# Shaping a minibinder against PqqD, one candidate at a time

The target is coenzyme PQQ synthesis protein D (PqqD) from Hydrogenobacter thermophilus: MIEYEKIPILKKGVVLRETANRKLLLIPEGYIELDDVSWDILRRCDGTKKLGEIIEELKSVYTGDPKIIEEDTLQLLMELKKECLLDFFSS

The starting design is a 92-residue minibinder: SSVNIEEALNNMENMSFKEALQLIKDIKKDLEKAKSLELKLIVVRHGVIIAEGILKEKKEKGLEGEDEEARKELEELLKEFEKIREELEKQQ

Backbone model:
């Protein structure tokens, strides 16, 4: 609830890049290959949308269980925050 | 479902030399577009770390012969990035 009003954004030097049909997250240590869902989540973390808005957009796009969509989104973003690759800002 | 950063980094060896070369060429285009010294340094350092990591991993796994021509091109591009990084670091 408290995190849903915050705006997730990838930190400086953390860049989404698609090359050779691979979806990558470039990070200071190298790169991470992303699956399609993780790519779609992080593409929305551009500093313009609240977490709650991102989750509602994802629920409207994917036909899976909305609780699982929400849980997977939160898990991904919290892991990236833990690794100092993403932050949350108050609007 | 979740991203494990340490595990994901250990999978860098799955990229072929040709794929790595294309990635570093794309990063070079980003370097040419970067307008500030700070961003240029971020981008060039990405290129160095990724190219070094792939070359090191292929060597450790005995895979340097996968594509000798692509490997040599990647090595040359890494040298170019290292030179650019050194030049930019003098401007800090």
């Amino acid at each position: 609830m408290i995190e849903y009003e915050k705006i997730p954004i990838l930190k400086k030097g953390v860049v989404l890049r698609e090359t050779a049909n691979r979806k990558l997250l470039l990070i200071p240590e190298g790169y991470i290959e992303l699956d399609d869902v993780s790519w779609d989540i992080l593409r929305r973390c551009d500093g313009t949308k609240k977490l709650g808005e991102i989750i509602e957009e994802l629920k409207s796009v994917y036909t899976g269980d909305p609780k699982i969509i929400e849980e997977d989104t939160l898990q991904l973003l919290m892991e990236l925050k833990k690794e100092c690759l993403l932050d949350f800002f108050s609007s | 479902s979740s991203v494990n950063i340490e595990e994901a980094l250990n999978n860098m060896e799955n990229m072929s030399f040709k794929e790595a070369l294309q990635l570093i060429k794309d990063i070079k285009k980003d370097l040419e577009k970067a307008k500030s010294l700070e961003l240029k340094l971020i981008v060039v350092r990405h290129g160095v770390i990724i190219a070094e990591g792939i070359l090191k991993e292929k060597k450790e796994k005995g895979l340097e012969g996968e594509d000798e021509e692509a490997r040599k091109e990647l090595e040359e591009l890494l040298k170019e990035f290292e030179k650019i990084r050194e030049e930019l670091e003098k401007q800090q």

The site centers on the target's strands around R17, T19, R22, L24, L26, Y31 and I32, bordered by loops at K12 to V14 and I27 to G30. The binder meets it with a long N-terminal loop and two helices. Nothing here was measured experimentally: all structures and binding effects are computational predictions.

Each candidate is compared with the parent sequence, meaning the best design so far. Substitutions are always in the binder, and target residues are labelled as such.

## The N-terminus and the helix faces

The predicted effect of S2N is that binding gets neither stronger nor weaker. In the N-terminal loop, asparagine touches and hydrogen-bonds to target Q75 just as serine does. Either small polar side chain seems adequate, and the parent stays.

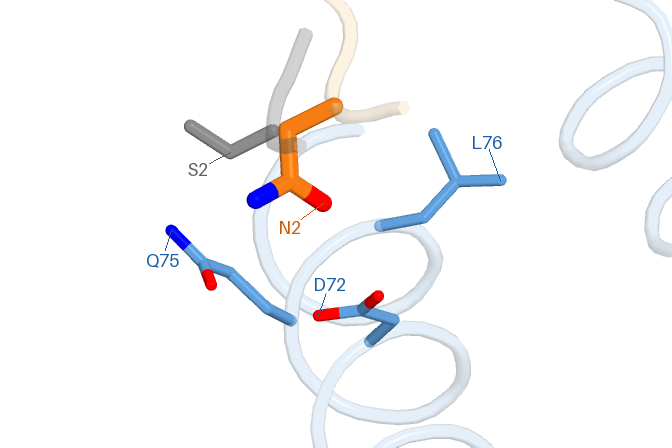
S2N near target D72, Q75 and L76, with the old side chain gray, the new one orange and target residues blue. Only one of the repeated predictions is pictured each time, with dashes for its possible hydrogen bonds; the discussion ignores those that don't recur across predictions.

With E38D + I49E, both in helix 2, predicted target engagement falls. The shorter D38 keeps the salt bridge to target K12 but no longer packs against it. I49 rests on target E29, whereas E49 only grazes that loop. Lost packing or repulsion between the glutamates could be responsible, and the pair is dropped.

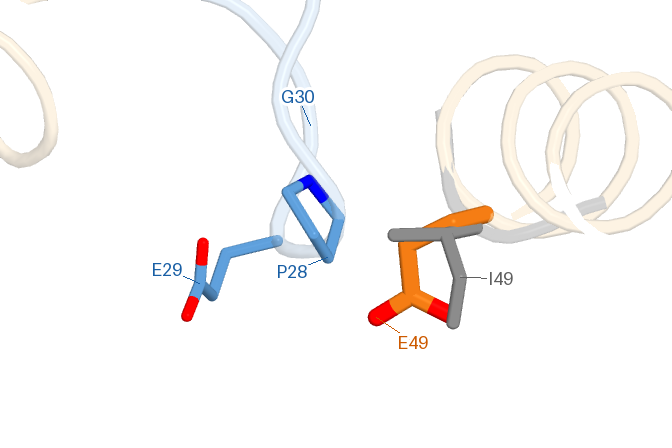
I49E beside target P28, E29 and G30.

According to the prediction, N11L + L23Q makes the binder much worse at holding the target. In the parent, loop residue N11 only brushes target Y31, while L23 in helix 1 sits against target T19 and L24. The candidate cannot be placed reliably, so its contacts are unknown.

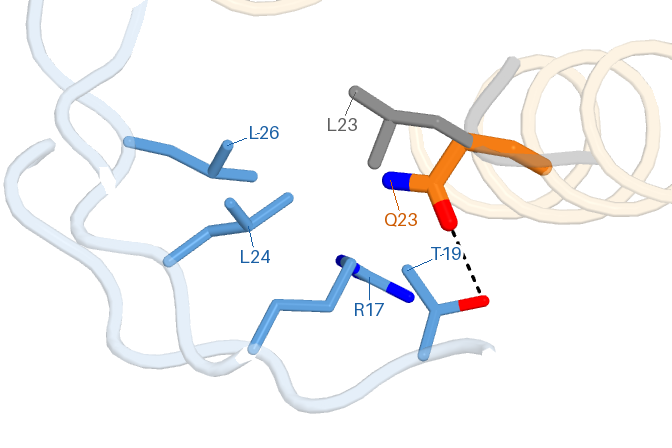
L23Q with target R17, T19, L24 and L26.

L23Q + I49S is expected to weaken binding greatly. It replaces the nonpolar groups facing target L24 and E29 with polar ones, and again no dependable complex emerges. Both candidates containing L23Q are discarded. Their shared substitution suggests that position 23 needs a hydrophobic side chain, although it is never tested alone.

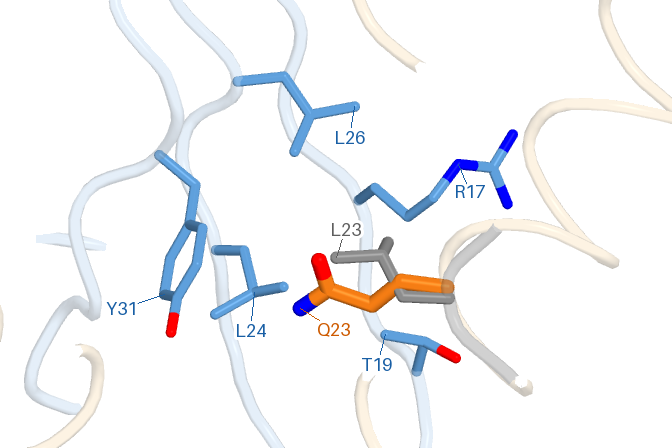
L23Q, with the variant laid onto the earlier design's pose, near target R17, T19, L24, L26 and Y31.

For D26E + I49F, modelled engagement is comparable to the parent's. In helix 1, the longer E26 turns a packing contact with target R17 into a salt bridge and keeps the hydrogen bond to target T19. F49, however, gives up the contact with target E29 and scarcely reaches P28. A gain and a loss may cancel, and the starting design remains the parent.

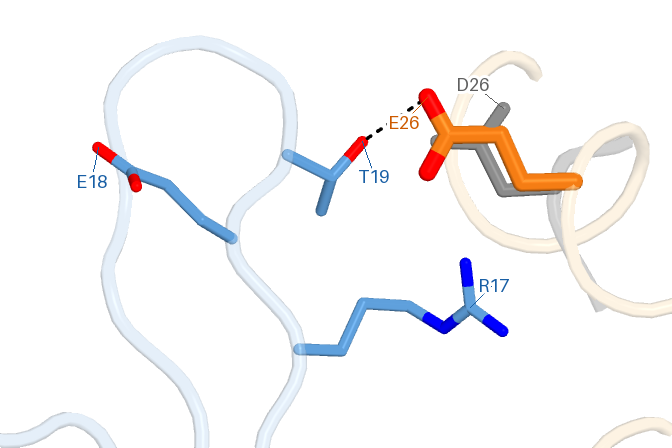
D26E beside target R17, E18 and T19.

## The loops flanking helix 1

The prediction is that L9K + S36E makes the binder better at holding the target. The contacts do not explain why. L9 packs against target I27 and E29, whereas K9 only skims E29, and neither residue at loop position 36 touches the target steadily. Lysine may suit the nearby acidic side chain, but neither substitution can take the credit alone. This candidate becomes the parent sequence.

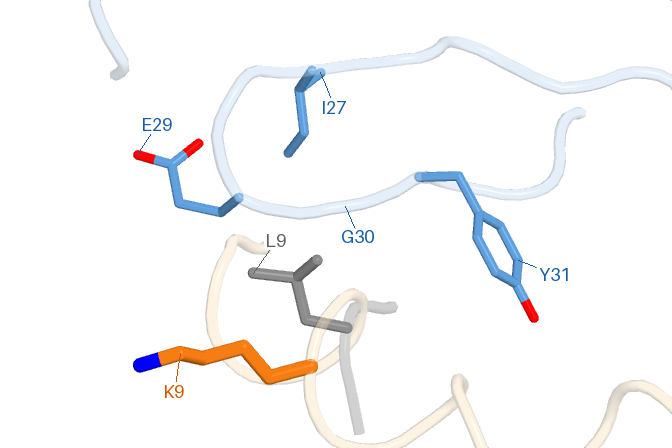
L9K near target I27, E29, G30 and Y31.

The predicted effect of M15Y is much weaker binding. Just before helix 1, tyrosine keeps methionine's contact with target Y31 and adds one with target R22. Elsewhere, binder M12, L23 and H46 lose contacts with target Y31, R17 and G13, respectively. The rigid ring may be accommodated at its neighbors' expense, and it is not kept.

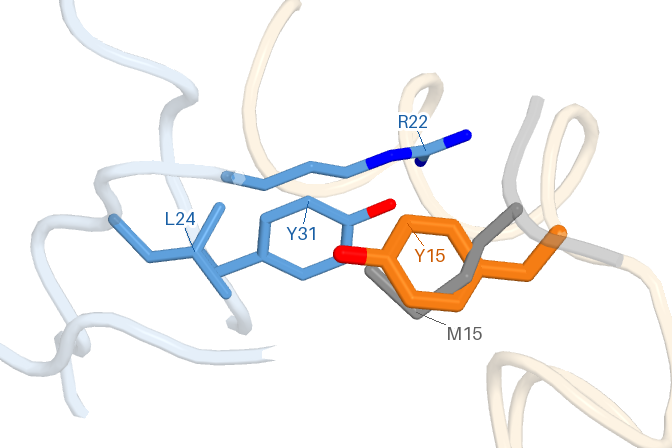
M15Y among target R22, L24 and Y31.

M15W reduces computed engagement relative to the parent. Tryptophan spans target R22, L24 and Y31 and hydrogen-bonds to Y31, while binder H46 loses its packing on target V15. The richer local contacts do not account for the decline, a reminder that touching more residues need not improve a design. The parent keeps methionine.

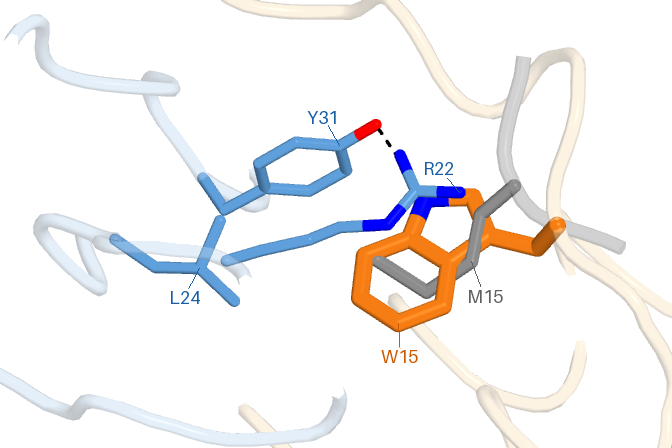
M15W among target R22, L24 and Y31.

## Contacts along the target's strands

According to the prediction, D26Y + I50Q leaves the binder far less able to hold the target. The pair removes an acid next to target R17 and T19, along with a helix 2 isoleucine lying against target G30 and Y31. No trustworthy pose results, so either loss could matter, and the parent is unchanged.

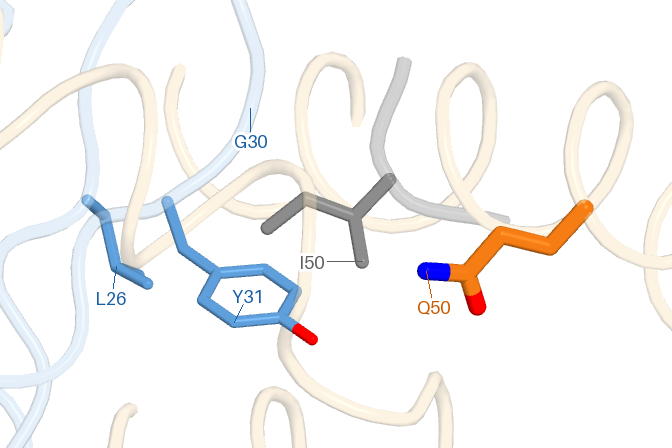
I50Q, with the variant laid onto the earlier design's pose, near target L26, G30 and Y31.

K9A is expected to make binding weaker. Lysine's contact with target E29 is marginal, and alanine has no steady contact at all. Length or positive charge may help in this loop even without a firm salt bridge, so K9 stays.

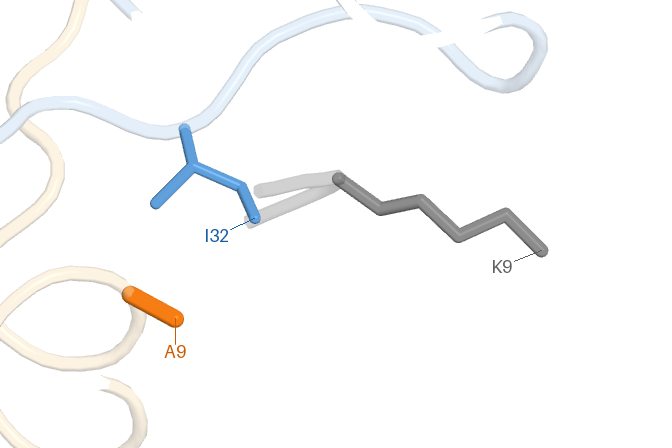
K9A, with the old binder laid onto the new pose, near target I32.

## Helix 2 and the target's loop backbone

With H46R, predicted engagement improves. Histidine hydrogen-bonds to the backbone of target G13. Arginine keeps that bond, adds another to the backbone of target I27, and packs on target L26 and I27. Its reach and multiple hydrogen-bond donors plausibly let it bridge the two loops. Binder E36 also now forms a salt bridge with target K12. H46R joins the parent sequence.

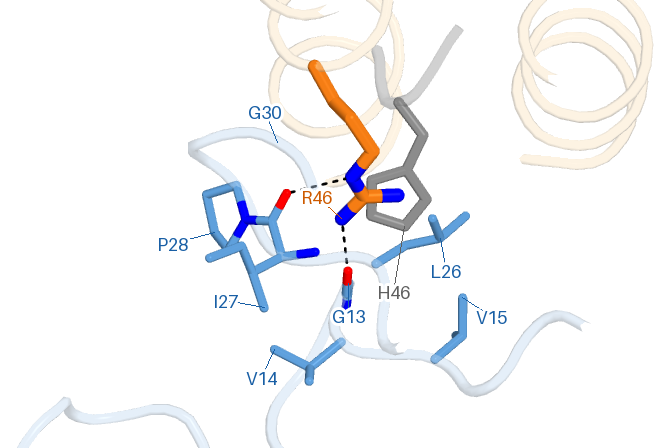
H46R amid target G13, V14, V15, L26, I27, P28 and G30.

The model predicts that E38S + R46E makes the binder much worse at holding the target. Serine loses the salt bridge to target K12, and binder E36 loses its own as well. E46 finds a salt bridge with target R17 but forfeits both backbone hydrogen bonds, which a carboxylate cannot donate. The new ion pair appears to be poor compensation, and the candidate is set aside.

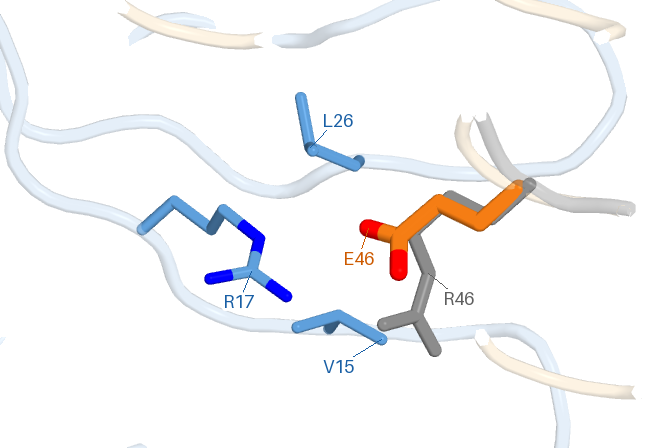
R46E, with the old binder laid onto the new pose, near target V15, R17 and L26.

## Around target Y31 and the adjoining strand

The predicted effect of M15W + D26E is stronger binding. Compared with methionine, W15 adds packing on target L24 and a hydrogen bond to target Y31. E26 adds a salt bridge to target R17 while retaining the bond to T19. Elsewhere, binder A8 gains a backbone hydrogen bond with target E33, and binder Q22 bonds to target T19.

Earlier, M15W alone lowered predicted binding, and D26E with I49F left it level. The present gain may depend on their pairing, on R46, or on both. The two substitutions enter the parent sequence together.

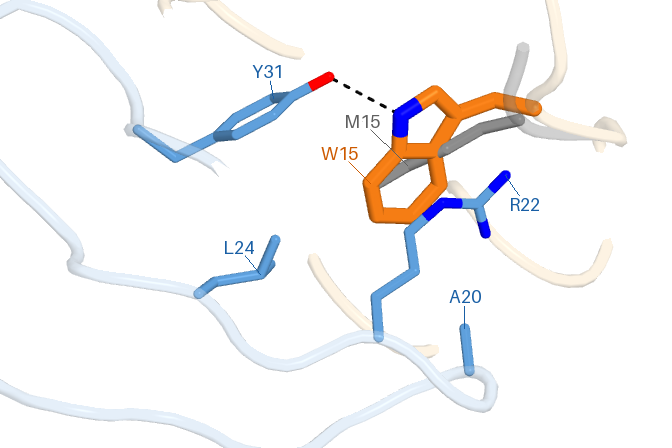
M15W beside target A20, R22, L24 and Y31.

For V3F, computed engagement is about the same as the parent's. Valine hardly reaches target E33 and S38, whereas phenylalanine settles against target I32, L34 and L76. This hydrophobic packing brings no evident benefit, perhaps because the chain end is flexible. V3 remains.

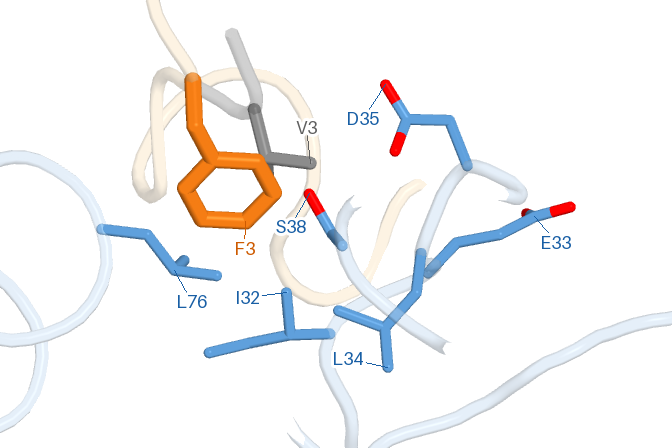
V3F near target I32, E33, L34, D35, S38 and L76.

According to the prediction, N11Y + M12F makes the binder no better or worse at holding the target. Position 11 bonds to target Y31 through the backbone, which tyrosine preserves, and F12 packs on Y31 as methionine does. The rings add no new partners and are not carried forward.

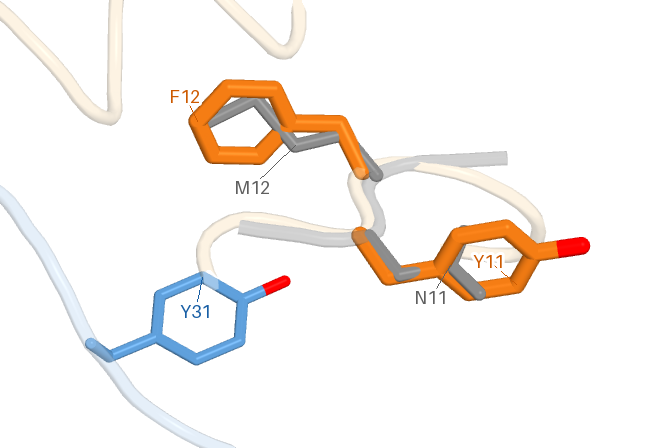
N11Y + M12F beside target Y31.

A8G + R46E is expected to make binding far weaker. Glycine retains the loop's backbone bond with target E33, though it may add flexibility. E46 still packs on target L26 and I27 but loses the bonds to the backbone of target G13 and I27. Both R46E candidates share this loss, which suggests that hydrogen-bond donation matters here, although neither isolates it. The parent stands.

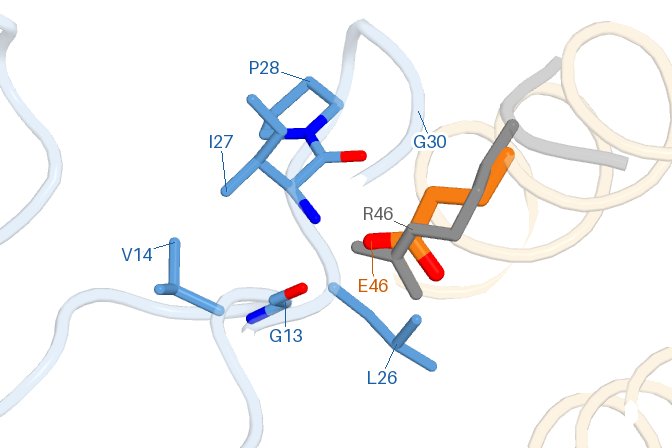
R46E amid target G13, V14, L26, I27, P28 and G30.

## The whole complex

The best design carries L9K + M15W + D26E + S36E + H46R: SSVNIEEAKNNMENWSFKEALQLIKEIKKDLEKAKELELKLIVVRRGVIIAEGILKEKKEKGLEGEDEEARKELEELLKEFEKIREELEKQQ

It is predicted to bind far better than the starting design, with a confidently modelled interface.

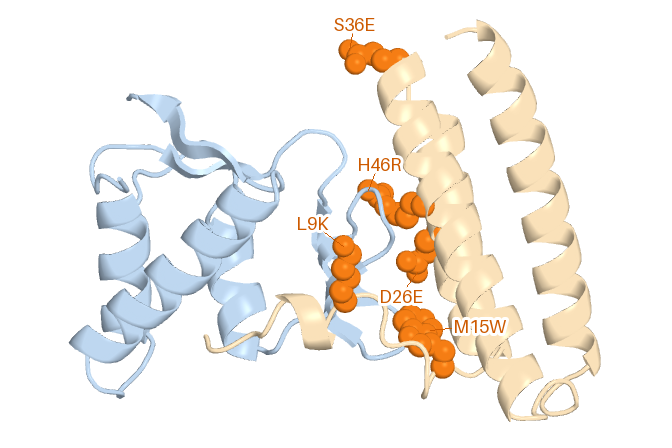
The final complex, with the target pale blue, the binder pale orange and side chains that differ from the start shown as orange spheres.

## What this target wants from a binder

The predictions favor a long hydrogen-bond donor at binder position 46, where arginine links the backbones of target G13 and I27. They favor acids facing the target's basic residues: E26 and D30 at R17, E19 at R22, and E36 and E38 at K12. Of these, D30 and E19 are supported only by their modelled contacts.

Nonpolar packing comes from binder L23 against target T19 and L24, and from I49 and I50 along target E29 to Y31. Tryptophan at position 15 covers target R22, L24 and Y31, but is favored only alongside E26 and R46. The N-terminal loop adds backbone bonds to target Y31 and E33. It does better with lysine than alanine at position 9, and gains nothing evident from aromatic rings at 3, 11 and 12.

The predictions argue against tyrosine at 15. With less certainty, because these substitutions come only in pairs, they also argue against glutamine at 23, glutamate at 46, tyrosine at 26, shorter side chains at 38, and polar replacements at 49 and 50.